# Designing a minibinder for a carboxymuconolactone decarboxylase-like protein

The target is a carboxymuconolactone decarboxylase-like domain-containing protein from Pseudoalteromonas.

Target sequence: MTRIKPVDPSTAEGKTKEVLDLAQKQFGDIPNAFKTLASSPAVLEAFLGLSNSLVKGLLTPTLREQIALSVAGKNNCDYCASAHTAIGGMLGLSKKEMALNLKSQSDEPRTQGILQFVNHIVDSRGQIYDMEFIRLKELHLSDAEISEVVAHTAMNIFTTYYHIIAQTEVDYPLVKAQSK

Starting binder: SKEIAEMYQKMSSGDRMILRRLYRMYKKSPDDPAIRKRLEAFLENFPEFKKQFKEVLEYMEEEDEEEEEEEEEEQ

All structures and binding outcomes here are computer predictions rather than measurements.

## 1. Can lysine stand in for the binder's Arg38?

With Arg38→Lys, predicted binding is far weaker. Arg38 hydrogen-bonds to the target's backbone at Met90 and Leu91 and rests against Gly92, whereas the mutant cannot be placed reliably. Lysine keeps the charge, so arginine's reach and guanidinium group probably matter.

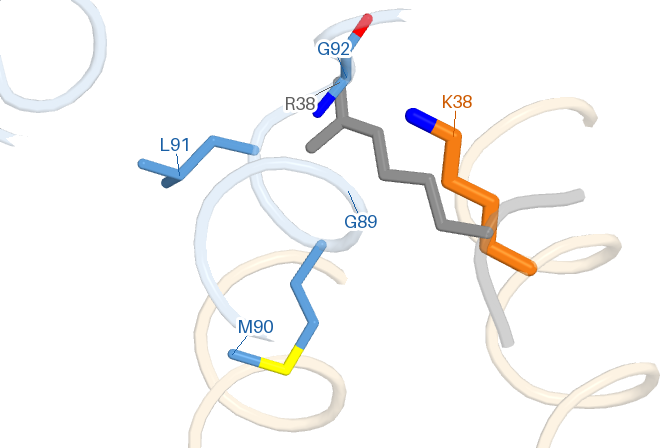
Arg38→Lys near target Met90, Leu91 and Gly92, with the old side chain gray, the new one orange and target residues blue. Each close-up shows one of several predicted models, with close polar atoms joined by dashes; some don't hold up in repeat predictions, and the text doesn't count them.

## 2. What happens with Asp15→Pro + Arg38→Asp?

The predicted effect is strongly negative, leaving no dependable binding mode. Proline lacks the amide hydrogen that Asp15 probably donates to the backbone of target Asp171, and aspartate cannot supply Arg38's hydrogen bonds. Either mutation could be responsible.

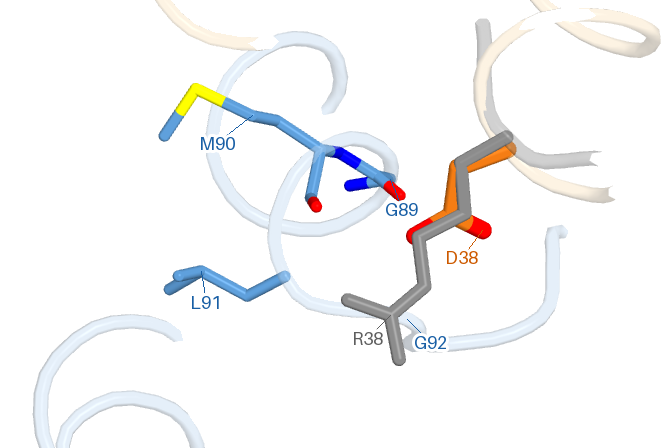
Arg38→Asp, overlaid on the earlier pose, beside target Met90, Leu91 and Gly92.

## 3. Does histidine suit position 21?

Arg21→His is predicted to be highly deleterious. Arg21 lies against target Met90, but the mutant finds no convincing placement. A short, rigid ring may be a poor substitute for arginine's flexible stem.

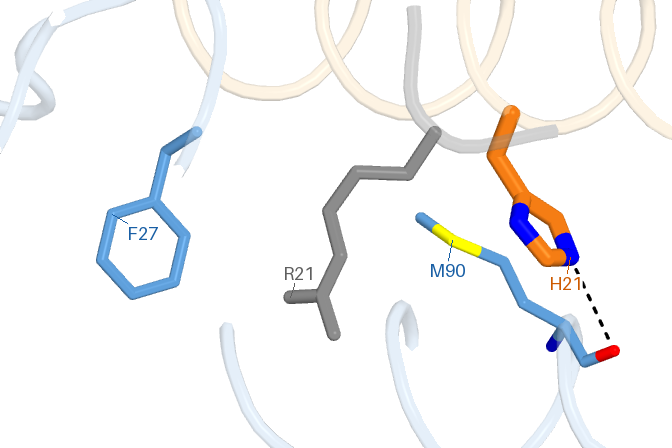
Arg21→His with target Phe27 and Met90.

## 4. How does the binder fare with Met17→Ala?

Predicted affinity is much lower. Met17 nestles among the target's Phe27, Pro31 and Tyr172, and with alanine the complex becomes uncertain. A methyl group probably leaves this hydrophobic patch unfilled.

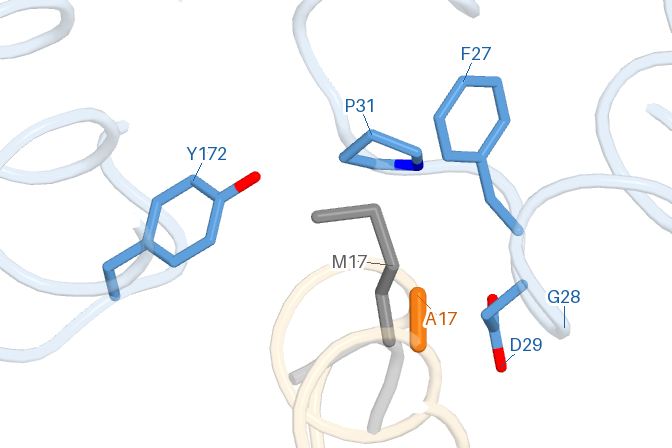
Met17→Ala, overlaid on the earlier pose, near target Phe27, Pro31 and Tyr172.

## 5. What does Arg21→Met + Glu71→Asp do?

Predicted binding is stronger, making this the best design so far. Met21 keeps the contact with target Met90 and adds Phe27, while Asp71 touches target Lys25 just as glutamate did. The binder's Ser13 also switches a hydrogen bond from target Lys35 to Asp171. A flexible, nonpolar chain plausibly suits position 21, though neither mutation is tested alone.

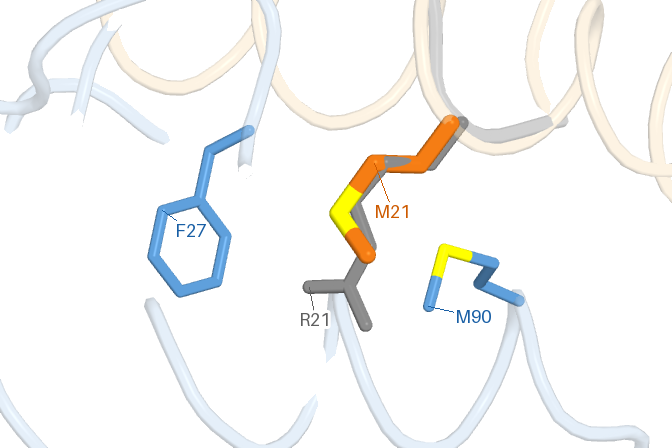
Arg21→Met with target Phe27 and Met90.

## 6. How does phenylalanine do at position 13?

Ser13→Phe has a large negative predicted effect. Serine hydrogen-bonds to target Asp171 and the Ile30 backbone, while the mutant has no trustworthy docked position. The ring removes the hydroxyl and may crowd these loops.

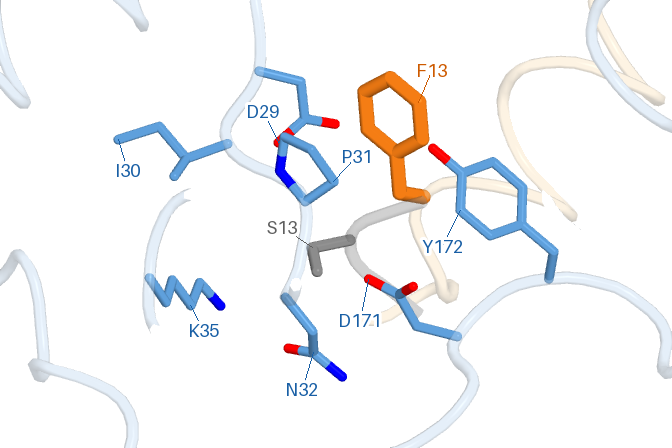
Ser13→Phe among target Ile30, Pro31 and Asp171.

## 7. And alanine at the same position?

With Ser13→Ala, predicted affinity is lower. Alanine only grazes target Asp29, Ile30, Pro31 and Asp171, and the binder's Asp15 loses its backbone bond to Asp171. Since even a small replacement costs something, serine's hydroxyl appears to matter.

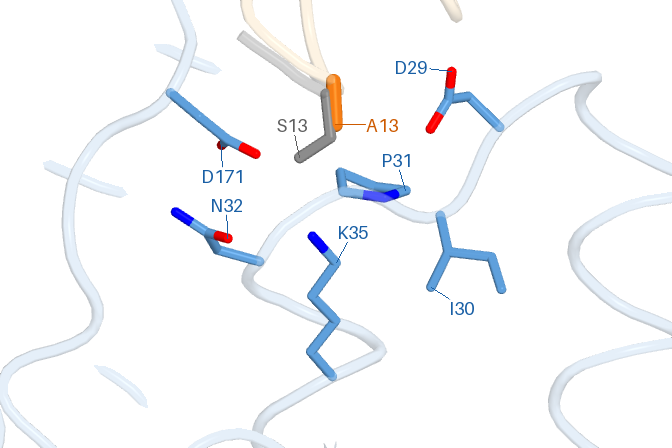
Ser13→Ala near target Asp29, Ile30, Pro31 and Asp171.

## 8. What follows from Asp15→Ser?

This mutation is predicted to be beneficial and is carried forward. Ser15 retains the backbone bond to target Asp171 and adds a side-chain bond to that residue's backbone. Removing a negative charge near Asp171 may also help.

Elsewhere in the binder, Phe42 and Asn45 gain contact with target Pro173, Ser13 trades Ile30 and Asp171 for Lys35, and Arg24 loses a bond to the target's Gln26 backbone.

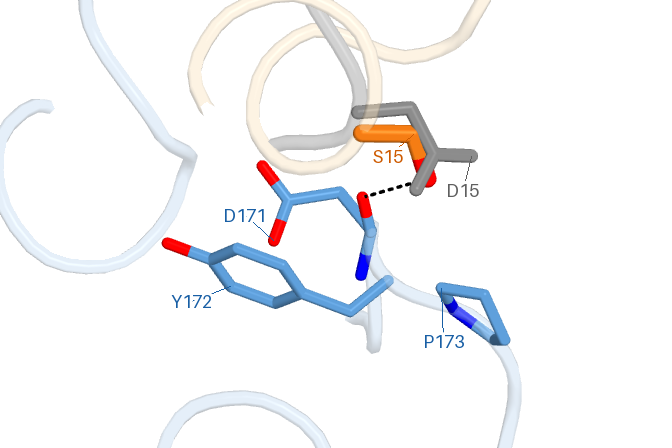
Asp15→Ser beside target Asp171, Tyr172 and Pro173.

## 9. How does Ser15→Ala + Arg24→Thr compare?

Predicted binding is about the same, so the best design so far stands. Ala15 keeps only the backbone bond to target Asp171, and neither residue at position 24 makes steady contact. This suggests that serine's earlier gain owes more to removing aspartate than to adding a hydroxyl.

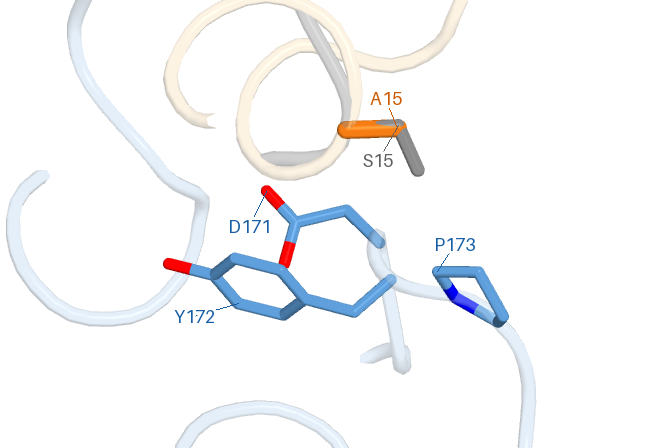
Ser15→Ala beside target Asp171, Tyr172 and Pro173.

## 10. What comes of Ser12→Pro + Lys50→Leu?

The predicted effect is positive, and both mutations are kept. Pro12 still leans on target Asp171 but gives up serine's hydrogen bond, while position 50 remains without steady contact. The binder's Ser13 returns from Lys35 to Ile30 and Asp171, its Arg38 releases Leu91, and its Phe46 leaves Pro173.

Proline may stiffen the loop entering the binder's second helix, but the contacts do not reveal which mutation helps.

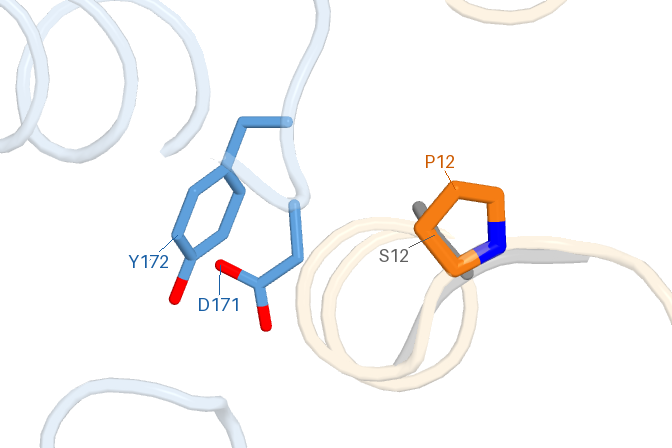
Ser12→Pro next to target Asp171 and Tyr172.

## 11. Is valine an option at position 38?

Predicted binding is weaker with Arg38→Val. Valine touches target Met90 but loses arginine's hydrogen bond to that backbone and its contact with Gly92. The binder's Ser13 gains a bond to target Asn32. As with lysine, the missing guanidinium is a likely cause.

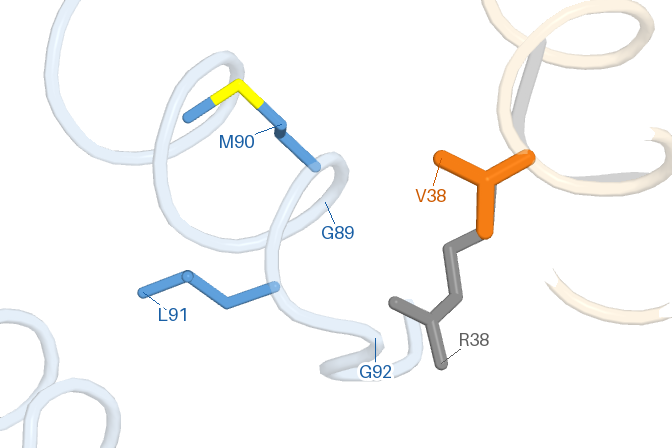
Arg38→Val near target Met90, Leu91 and Gly92.

## 12. What about Gly14→Trp + Asn45→Tyr?

The pair is predicted to be severely deleterious, and no credible complex emerges. Gly14 hydrogen-bonds to target Asp171 through its backbone, and Asn45 rests on Pro173. Tryptophan probably obstructs glycine's close approach, although tyrosine could contribute too.

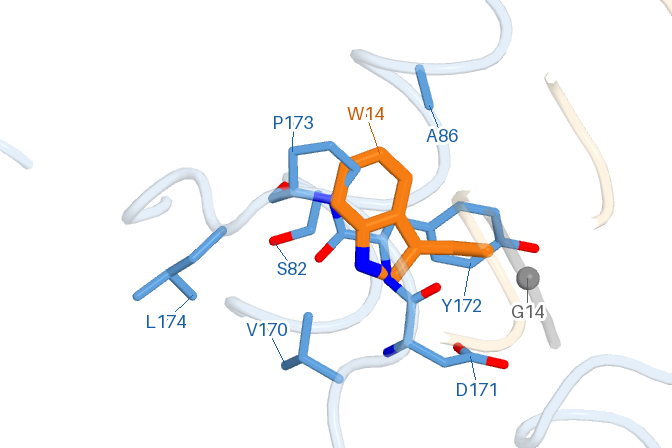
Gly14→Trp, overlaid on the earlier pose, near target Asp171, Tyr172 and Pro173.

## 13. What is the effect of Ile18→Val + Asn45→Ser?

Predicted affinity is essentially unchanged, and the mutant is set aside. Val18 still meets target Ala86 and Tyr172 but no longer reaches Ile87, while Ser45 preserves the Pro173 contact. Modest trimming seems tolerable here.

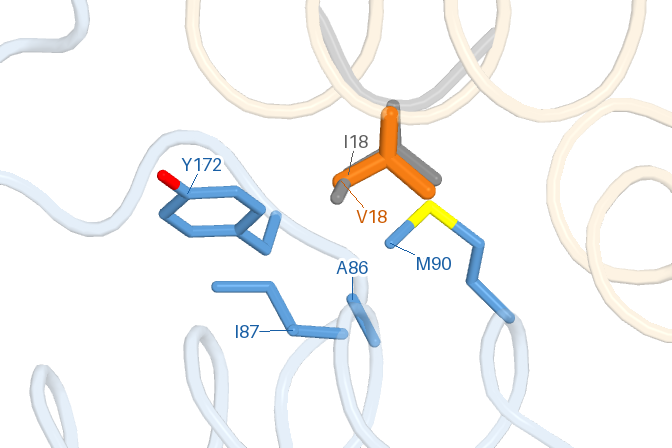
Ile18→Val among target Ala86, Ile87 and Tyr172.

## 14. What does Ala5→Glu + Ile18→Val bring?

This pair is predicted to be neutral and is not adopted. Position 5 has no lasting target contact either way. Val18 now touches only target Tyr172, while the binder's Phe46 regains Pro173. Isoleucine's extra carbon again appears dispensable.

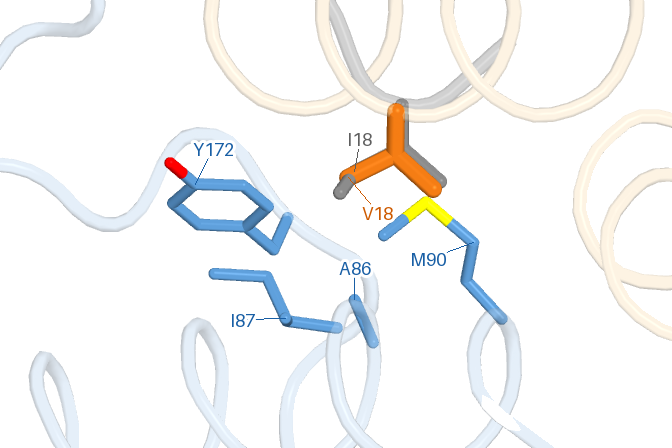
Ile18→Val with target Ala86, Ile87 and Tyr172.

## 15. Does Glu65→Ala change anything?

Predicted binding hardly moves, so the best design so far remains. Neither residue engages the target steadily. The binder's Arg38 recovers its bond to the target's Leu91 backbone, without evident benefit.

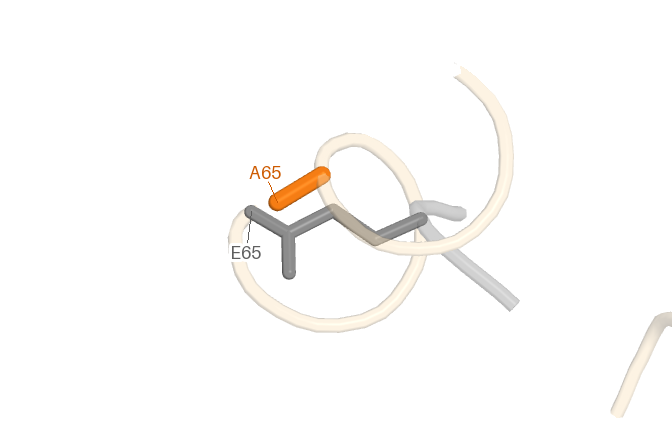
Glu65→Ala, with no target residue close enough to draw.

## What does this target want from a binder?

The best design overall is mutant 10, carrying Ser12→Pro + Asp15→Ser + Arg21→Met + Lys50→Leu + Glu71→Asp. Its modelled interface is confident, and its predicted binding is far stronger than the starting binder's.

Final binder: SKEIAEMYQKMPSGSRMILRMLYRMYKKSPDDPAIRKRLEAFLENFPEFLKQFKEVLEYMEEEDEEEEEEDEEEQ

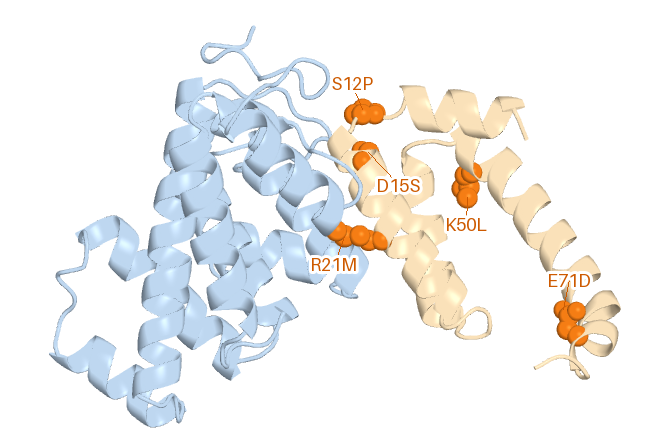
The final complex, with the target pale blue, the binder pale orange and side chains that differ from the start as orange spheres.

The predictions favor small residues where the binder's second helix begins against target Asp171: a hydroxyl at 13, probably glycine at 14, and uncharged serine or alanine at 15. Proline is accommodated at 12.

Along that helix they favor hydrophobic side chains: Met17 against target Phe27, Pro31 and Tyr172, isoleucine or valine at 18 against Tyr172, and Met21 against Met90. The binder's Leu22 and Met25 also cover Met90, and its Arg16 forms a salt bridge with target Asp29, though these three are untested.

On the binder's third helix, they favor Arg38 bonding to the target's Met90 backbone, while Phe42 and Asn45 rest on Pro173. They argue against replacing Arg38 or Ser13, shrinking Met17, putting histidine at 21 and, less certainly, adding bulk at 14 or proline at 15.